Our target is a type II toxin-antitoxin system RelE/ParE family toxin from Erysipelotrichales: MDLNYRILYTDSAIDDLDKILSYLSGYKNPFILIKLKHDIDENLERIRLHPKSHPVILKRHQYEYRKLIICHYIFVYFVDSANKEITIFRIFHELEDYQNRLGTTNDY

We start from this nanobody, numbered sequentially along its chain: QLQLVESGGGLVQAGGSMRLSCAASGSFSKYRYGWHRQAPGKQRELVAAIVLIVTSYDDSVKGRFTISRDNTKNTVYLQMNSLKVEDTAVYYCARSRGSGGRPDYWGQGTQVTVSS

The predicted pose of the binder on its target:
């Protein structure tokens, strides 16, 4: 495993995360966001070390899209080994029909 | 019109601390911000990045550097502790958006010099 992988986000993934954070900020419990940040940071560090350790859920064009579960959220990502990049493609709530939703996201 | 303005650099002794600031004009909250550095004769390298609340670090600075942001001041910070001579570089703030996450705006840079 190469330890130099960068974590990148698509525009859609940034919007997905922003909506999640905006929703959670409406609760009057500051630990929700603190715990989510901690869990995201920890899990993203783990996939930097082991980029292909999570199951592929979709193959499309040249990419294998993998599922990483963090709290109640599904982080869909793919790995570009040549450029040593991990791209967070989309973030869904665990109850969403994310496989249908992946079909409507802009191609990679 | 986005502008990124770095400040806080200077001379510091090894083992010391320094905090860099990057003030952004324009839209701030949804972008990925990174601190990059370029030492003499070397390529510019990403040191730390933040998107929303999520942070990441190059292995060479992990545990010593902390990136943070203050959305009320439209500012990104890099707190650098336990500085080493090899941290000597020009530090640049950069913003990214779009696929690939490559920077689309750069600051002018601020010099950090760590003396032994």
């Amino acid at each position: 495993m190469d330890l130099n992988y960068r974590i990148l986000y698509t525009d859609s993934a940034i919007d997905d995360l922003d909506k999640i954070l905006s929703y959670l900020s409406g609760y009057k419990n500051p630990f929700i966001l603190i715990k989510l940040k901690h869990d995201i940071d920890e899990n993203l560090e783990r996939i930097r070390l082991h980029p292909k350790s999570h199951p592929v859920i979709l193959k499309r064009h040249q990419y294998e899209y993998r599922k990483l579960i963090i709290c109640h959220y599904i982080f869909v990502y793919f790995v570009d080994s040549a450029n040593k990049e991990i791209t967070i493609f989309r973030i869904f709530h665990e109850l969403e029909d994310y496989q249908n939703r992946l079909g409507t996201t802009n191609d990679y | 019109q986005l502008q990124l303005v770095e400040s806080g650099g200077g001379l510091v002794q090894a083992g010391g601390s320094m905090r860099l600031s990057c003030a952004a004009s324009g839209s701030f909250s949804k972008y990925r911000y990174g601190w990059h550095r370029q030492a003499p004769g070397k390529q510019r390298e990403l040191v730390a990045a933040i998107v929303l609340i999520v942070t990441s670090y190059d292995d060479s600075v992990k545990g010593r550097f902390t990136i943070s942001r203050d959305n009320t001041k439209n500012t990104v910070y890099l707190q650098m502790n336990s500085l080493k001579v090899e941290d000597t570089a020009v530090y640049y703030c950069a913003r990214s958006r779009g696929s690939g996450g490559r920077p689309d705006y750069w600051g002018q840079g601020t010099q950090v010099t760590v003396s032994s």

Every structure and binding outcome here is a computed prediction rather than a measurement.

Let's begin with V51Y, in the binder's CDR2, where Val51 rests against the target's Tyr9 and Ile14. Assessed for binding, this variant is predicted to hold the target far less strongly than its parent, the starting design. No reliable pose emerges, so we can only infer that the ring is too large for the space valine fills.

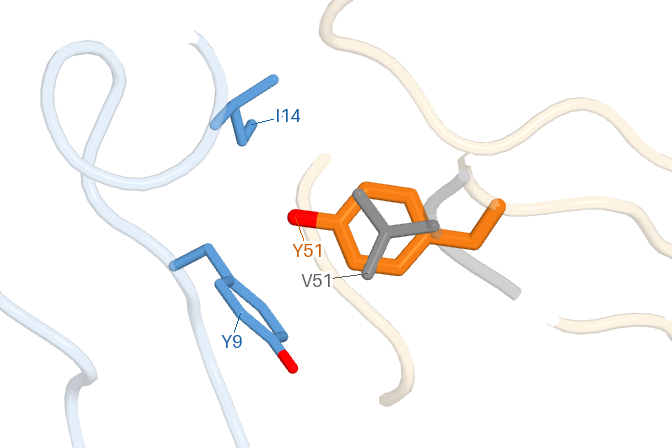
Here is V51Y beside target Tyr9 and Ile14, with the old side chain gray, the new one orange and target residues blue. Each close-up shows one of several predicted models, with close polar atoms joined by dashes; the text follows the consensus of the predictions, so the two can differ.

V54N changes another CDR2 valine, which lies against Ile40 on a target helix. This variant will presumably bind much more weakly than the parent. Its placement is uncertain, but a polar amide is probably a poor partner for isoleucine.

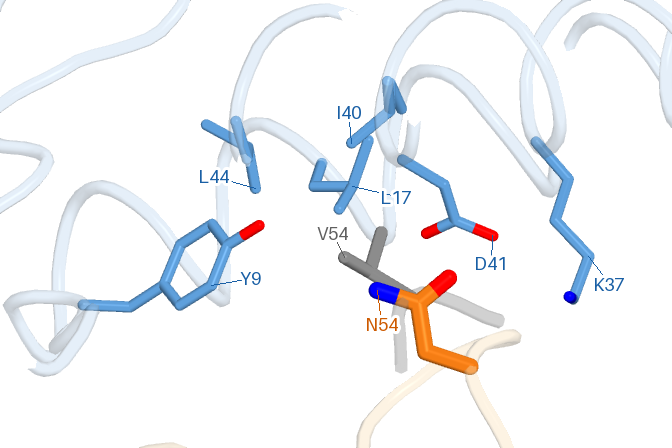
V54N is shown with target Leu17, Ile40 and Leu44.

In CDR3, G100T replaces a glycine that just grazes the target's Leu8. Affinity is estimated to be far higher than the parent's, so this becomes our new parent. Thr100 only brushes target Arg6, Leu8 and Glu85, but binder Gly98 gains a backbone hydrogen bond with target Tyr9, and binder Lys30 settles against target Ile14. Threonine may steady the loop alongside the target's strand.

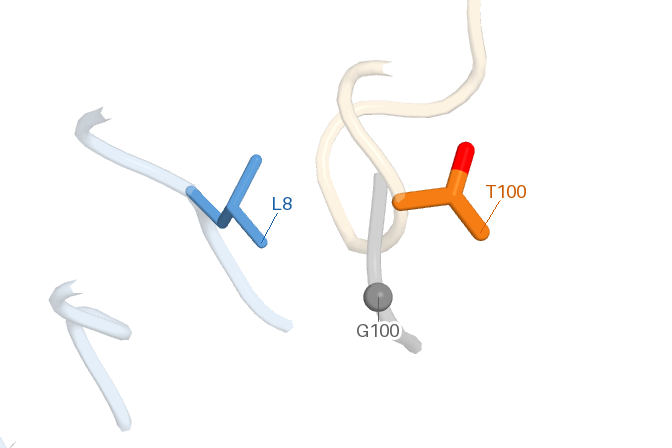
G100T appears next to target Leu8.

V54F puts a ring where the binder's valine meets target Ile40. Here, predicted binding suffers badly. Phe54 reaches target Leu17, Lys37 and Ile40, but binder Ile53 loses its backbone hydrogen bond to Lys37, and binder Lys30 and Leu52 lose some packing. The extra bulk seems to pry its neighbors away.

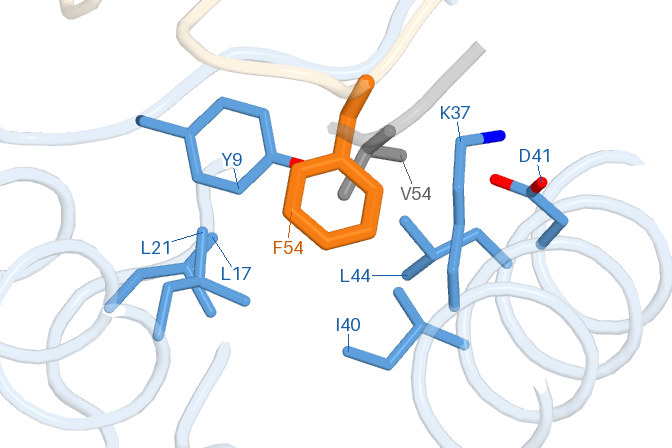
V54F sits among target Leu17, Lys37 and Ile40.

V54A trims that same valine facing target Ile40. We'd expect binding on par with the parent's, and valine stays. Ala54 makes only glancing contact with target Tyr9, Ile40 and Asp41. Apparently, being small and nonpolar matters more here than packing closely.

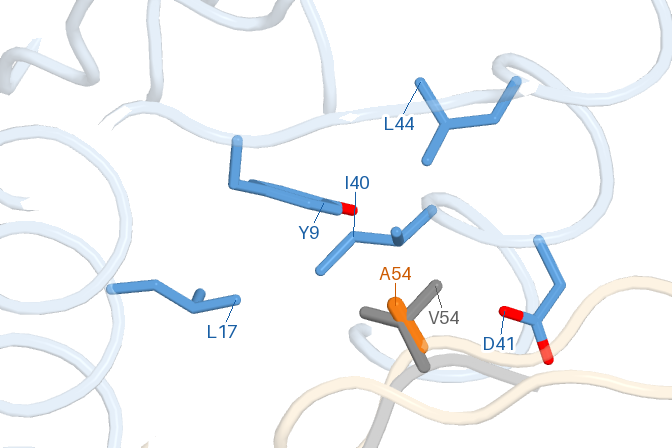
V54A is drawn with target Tyr9, Ile40 and Asp41.

Now take L52V and T100E together. Binder Leu52 lies across target Leu17, Asp18 and Leu21, while Thr100 skims target Arg6, Leu8 and Glu85. If both are applied, modelled binding goes down sharply. Val52 no longer reaches Asp18, Glu100 grazes only Leu8, and binder Lys30 loses its packing and its salt bridge to Asp18. Either the shorter side chain or the added negative charge could be responsible.

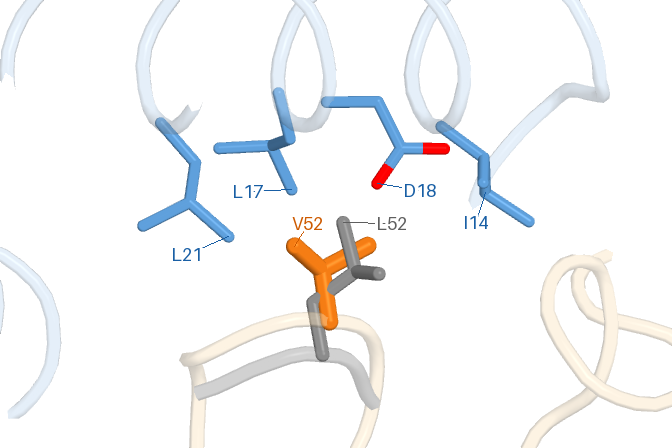
L52V faces target Leu17, Asp18 and Leu21.

V51N comes paired with G101T. Binder Val51 contacts target Tyr9 and Ile14, and the backbone of Gly101 hydrogen-bonds to target Arg6. On assessment, the variant is predicted to bind far less strongly than the parent. It adopts a different pose, with Asn51 bonding to target Asp18 and touching Leu21, while Thr101 finds no lasting partner. Losing either a hydrophobic contact or a flexible glycine might upset the original fit.

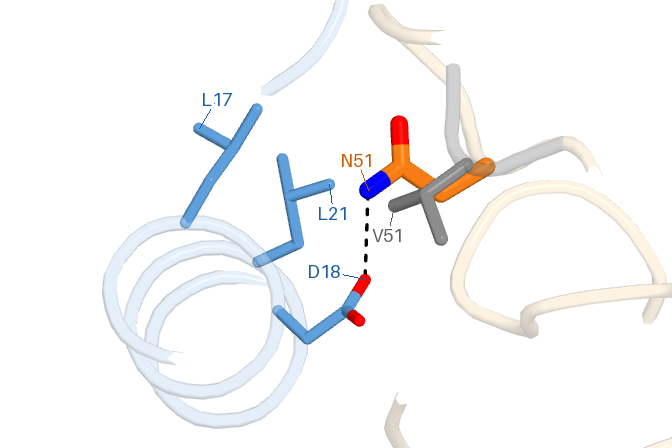
V51N is shown near target Asp18 and Leu21, with the old binder laid onto the new pose.

Over in CDR1, K30F replaces a lysine that leans on target Ile14 and Asp18 and forms salt bridges with Asp15 and Asp18. Binding will presumably be much weaker than the parent's. We get no dependable pose, plausibly because an uncharged ring cannot pair with those aspartates.

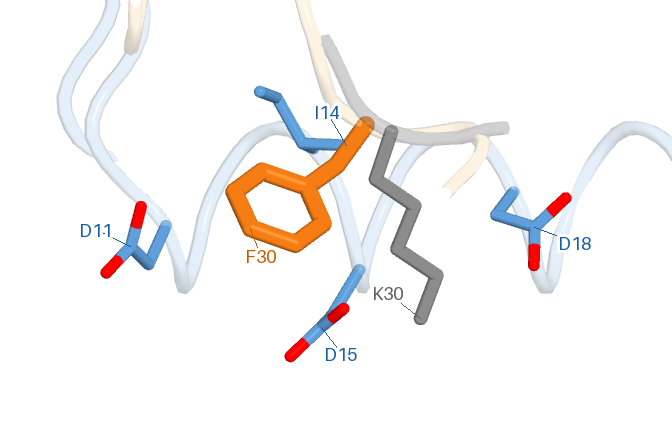
K30F appears near target Ile14, Asp15 and Asp18, with the variant laid onto the earlier design's pose.

S99F alters a CDR3 serine whose backbone hydrogen-bonds to the backbone of target Tyr9. Estimated affinity falls far below the parent's. Phe99 gives up that bond and lodges against target Thr10, Tyr63, Phe78 and Phe89, while binder Thr55 loses its hydrogen bonds to target Asp41. Accommodating the ring may pull CDR2 out of position.

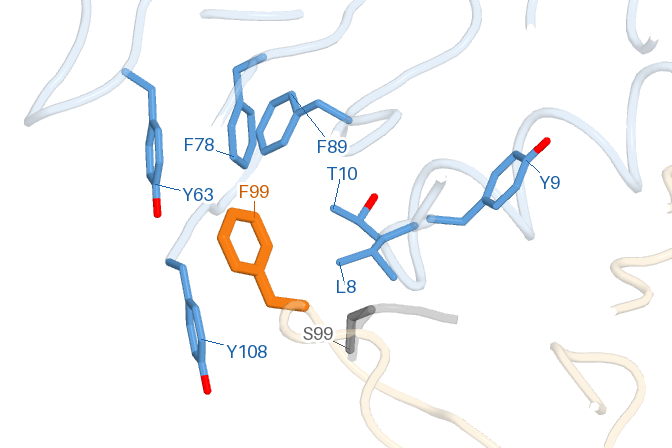
S99F is surrounded by target Thr10, Tyr63, Phe78 and Phe89.

L52F enlarges the binder leucine covering target Leu17, Asp18 and Leu21. Computed binding is essentially unaffected, and the parent stays. Phe52 adds target Ile14 to its contacts, but binder Lys30 and Val51 both let go of Ile14, and Lys30 loses its bridge to target Asp15. With new binder contacts at target Arg6, Ile7 and Asp11, gains and losses appear to cancel.

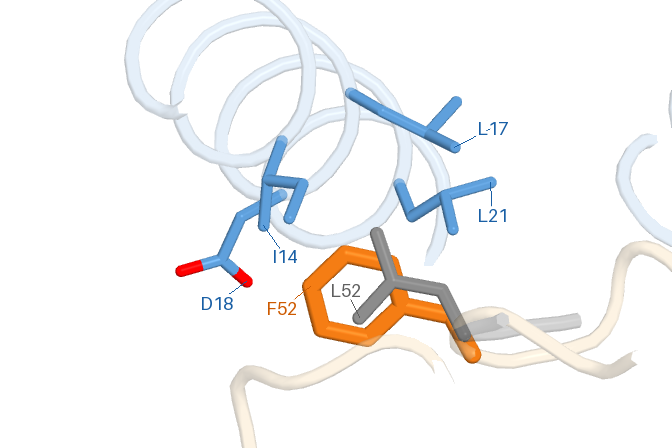
L52F lies beside target Ile14, Leu17, Asp18 and Leu21.

With K30N, a neutral amide replaces the binder lysine that bridges target Asp15 and Asp18. We'd expect much weaker binding than the parent's. Asn30 scarcely reaches the aspartates, and hydrogen bonds from binder Thr55 and Gly98 to target Asp41 and Tyr9 disappear. Polarity alone seems no substitute for length and positive charge.

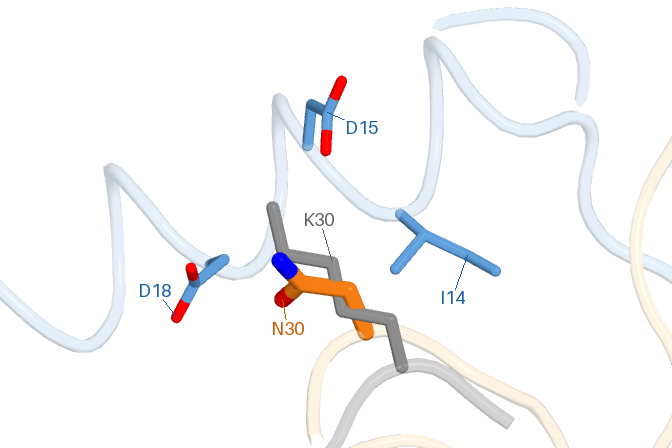
K30N is shown with target Ile14, Asp15 and Asp18.

Next come I53V and T55K, both in CDR2. Ile53 nestles against target Leu21 and Lys37 and bonds to Lys37 through its backbone, while Thr55 hydrogen-bonds to target Lys37 and Asp41. Apply the pair, and predicted binding drops steeply. No trustworthy pose is available. The new lysine might repel Lys37, or valine might cover too little surface; we can't separate the two.

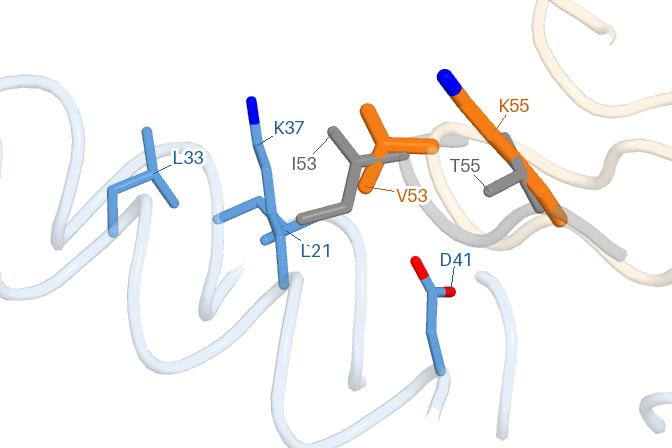
I53V and T55K appear with target Leu21, Leu33, Lys37 and Asp41.

Consider S29Y with L52F. Ser29, in CDR1, has no consistent target contact, and binder Leu52 covers target Leu17, Asp18 and Leu21. Assessed against the parent, this variant is predicted to bind more strongly, and both mutations carry forward. Tyr29 presses against Asp18 and hydrogen-bonds to it, while Phe52 picks up target Ile14 as binder Val51 releases it. Since L52F alone made little difference, the tyrosine probably supplies the gain, perhaps with help from Phe52.

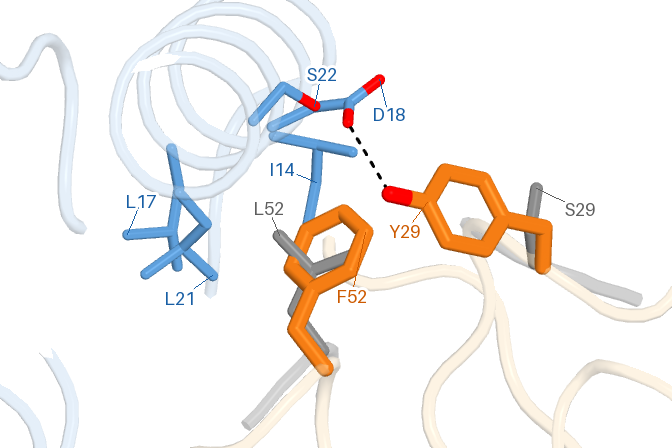
S29Y and L52F are drawn with target Ile14, Leu17, Asp18 and Leu21.

R32W swaps a CDR1 arginine that lightly touches target Ile7 and Leu8. This variant will presumably bind far more weakly than the new parent. It can't be placed with confidence, and arginine's faint contacts don't explain so large a loss.

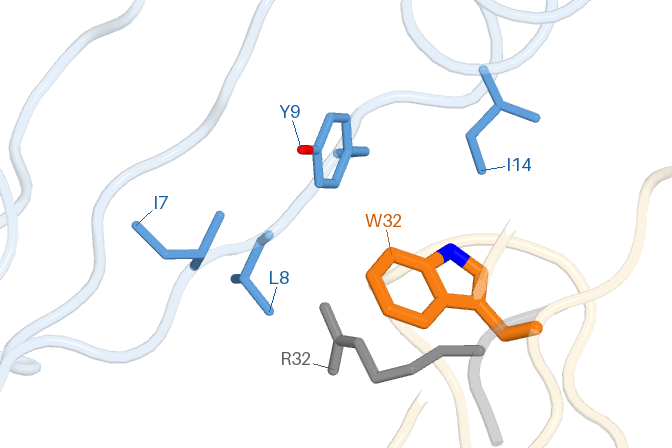
R32W sits near target Ile7, Leu8, Tyr9 and Ile14.

S99N returns us to the binder serine paired with the backbone of target Tyr9. Affinity is estimated to be close to that of the parent, which we keep. The pose shifts: Asn99 engages target Tyr108, and CDR3 loses its pairing with Tyr9. A salt bridge from binder Arg102 to target Glu85 and a hydrogen bond from binder Gly98 to target Asp11 may compensate.

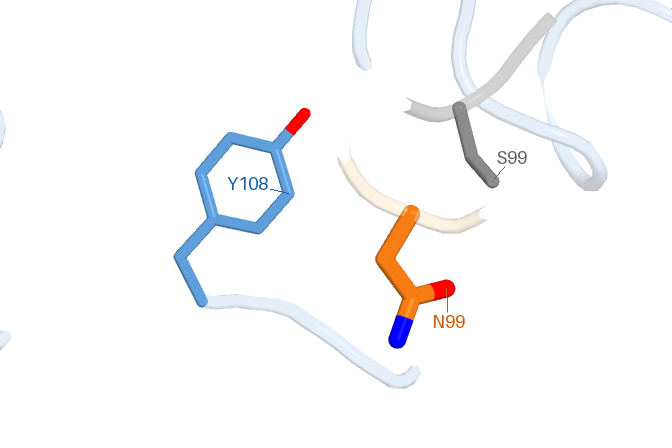
S99N is shown by target Tyr108, with the old binder laid onto the new pose.

F52R and G98V arrive together. Binder Phe52 spans target Ile14, Leu17, Asp18 and Leu21, and Gly98 pairs with target Tyr9 backbone to backbone. For this pair, predicted binding hardly changes, and neither is kept. Arg52 preserves the packing and adds a salt bridge to Asp18, while Val98 keeps the backbone bond and rests on Tyr9 and Ile14. Losses elsewhere, including a bridge from binder Arg97 to target Asp11, may offset those additions.

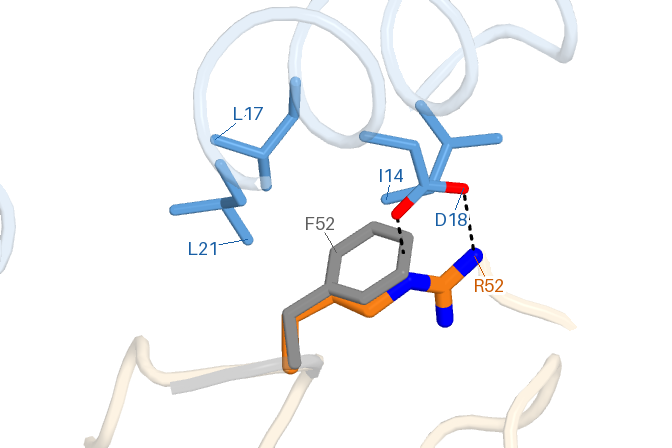
F52R faces target Ile14, Leu17, Asp18 and Leu21.

G98P replaces that same binder glycine, with its backbone bond to target Tyr9. We'd expect stronger binding than the parent's, and this variant takes over as parent. Pro98 retains the bond and lays its ring against Tyr9 and Ile14 of the target. Proline can still accept a hydrogen bond through its carbonyl, so it likely adds hydrophobic contact and stiffens the loop without disturbing the pairing.

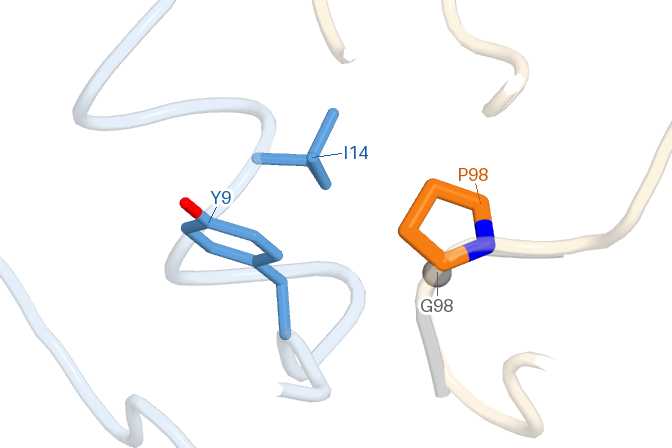
G98P appears beside target Tyr9 and Ile14.

Now we have K30R with S99D. Binder Lys30 touches target Ile14 and bridges Asp15 and Asp18, while Ser99 pairs with target Tyr9. If both are applied, modelled binding stays about flat, so the parent remains. Arg30 holds Ile14 and Asp15 but drops Asp18, and Asp99 keeps its backbone bond despite sitting near the like-charged target Asp11. Retaining a positive charge at binder position 30 may be what counts.

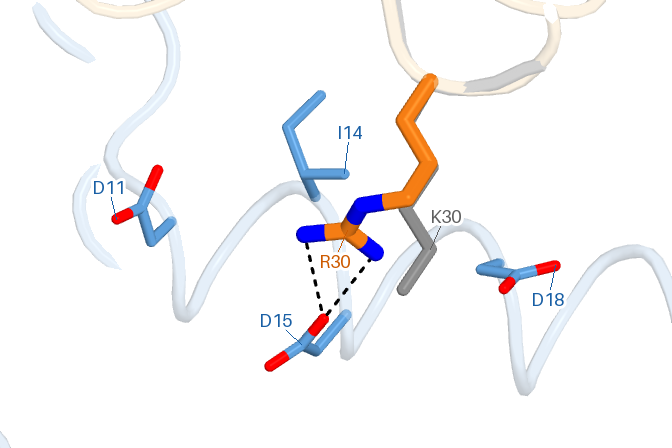
K30R is drawn with target Asp11, Ile14, Asp15 and Asp18.

S99Y puts tyrosine in place of the binder serine bonded to target Tyr9. When assessed, the variant is predicted to bind far less strongly than the parent. The backbone bond survives, so the contacts don't explain the drop, though the earlier phenylalanine also suggests that aromatic bulk fits poorly here.

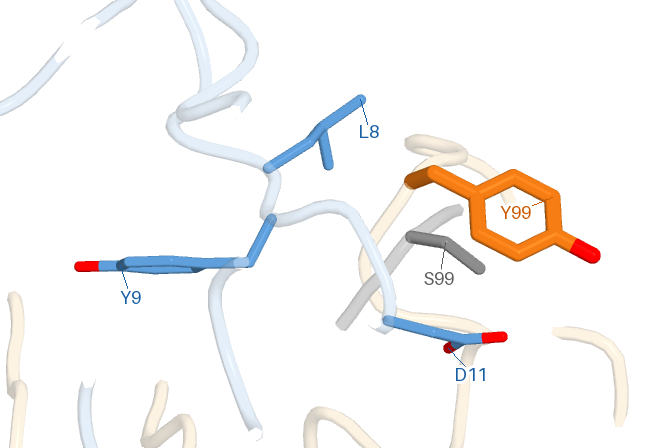
S99Y lies near target Leu8, Tyr9 and Asp11.

The best design overall carries S29Y, L52F, G98P and G100T. Its interface is confidently modelled, and it is predicted to bind far better than the starting nanobody. Here is its sequence: QLQLVESGGGLVQAGGSMRLSCAASGSFYKYRYGWHRQAPGKQRELVAAIVFIVTSYDDSVKGRFTISRDNTKNTVYLQMNSLKVEDTAVYYCARSRPSTGRPDYWGQGTQVTVSS

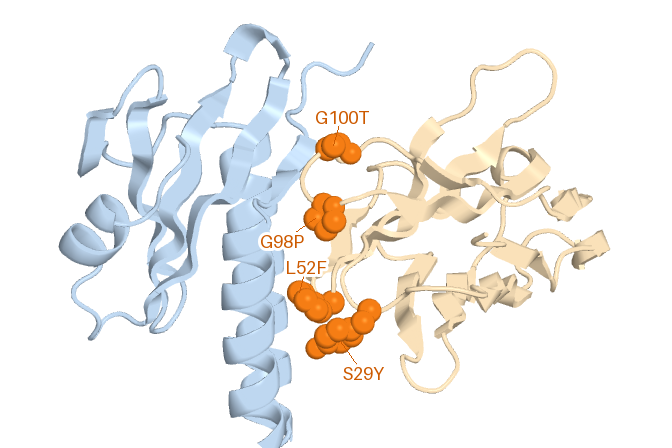
The whole final complex has the target in pale blue and the binder in pale orange, with side chains that differ from the start as orange spheres.

So what does this target want? At its acidic helix face, around Asp15 and Asp18, the predictions favor a long, positive side chain at binder position 30 and a hydrogen-bonding tyrosine at 29, seen together with Phe52. Over the neighboring hydrophobic surface, they favor a CDR2 with valine at 51, a sizable side chain at 52 and a small nonpolar one at 54, with Ile53 and Thr55 holding target Lys37 and Asp41. Along the target's strand at Tyr9, they favor backbone pairing from CDR3, with proline at 98, a compact residue at 99 and threonine at 100.

The predictions argue against aromatic rings at binder positions 30, 32, 51, 54 and 99, and against asparagine at 30 or 54. Be wary, too, of a big side chain that gains contacts of its own while CDR2 loses its hydrogen bonds to the target.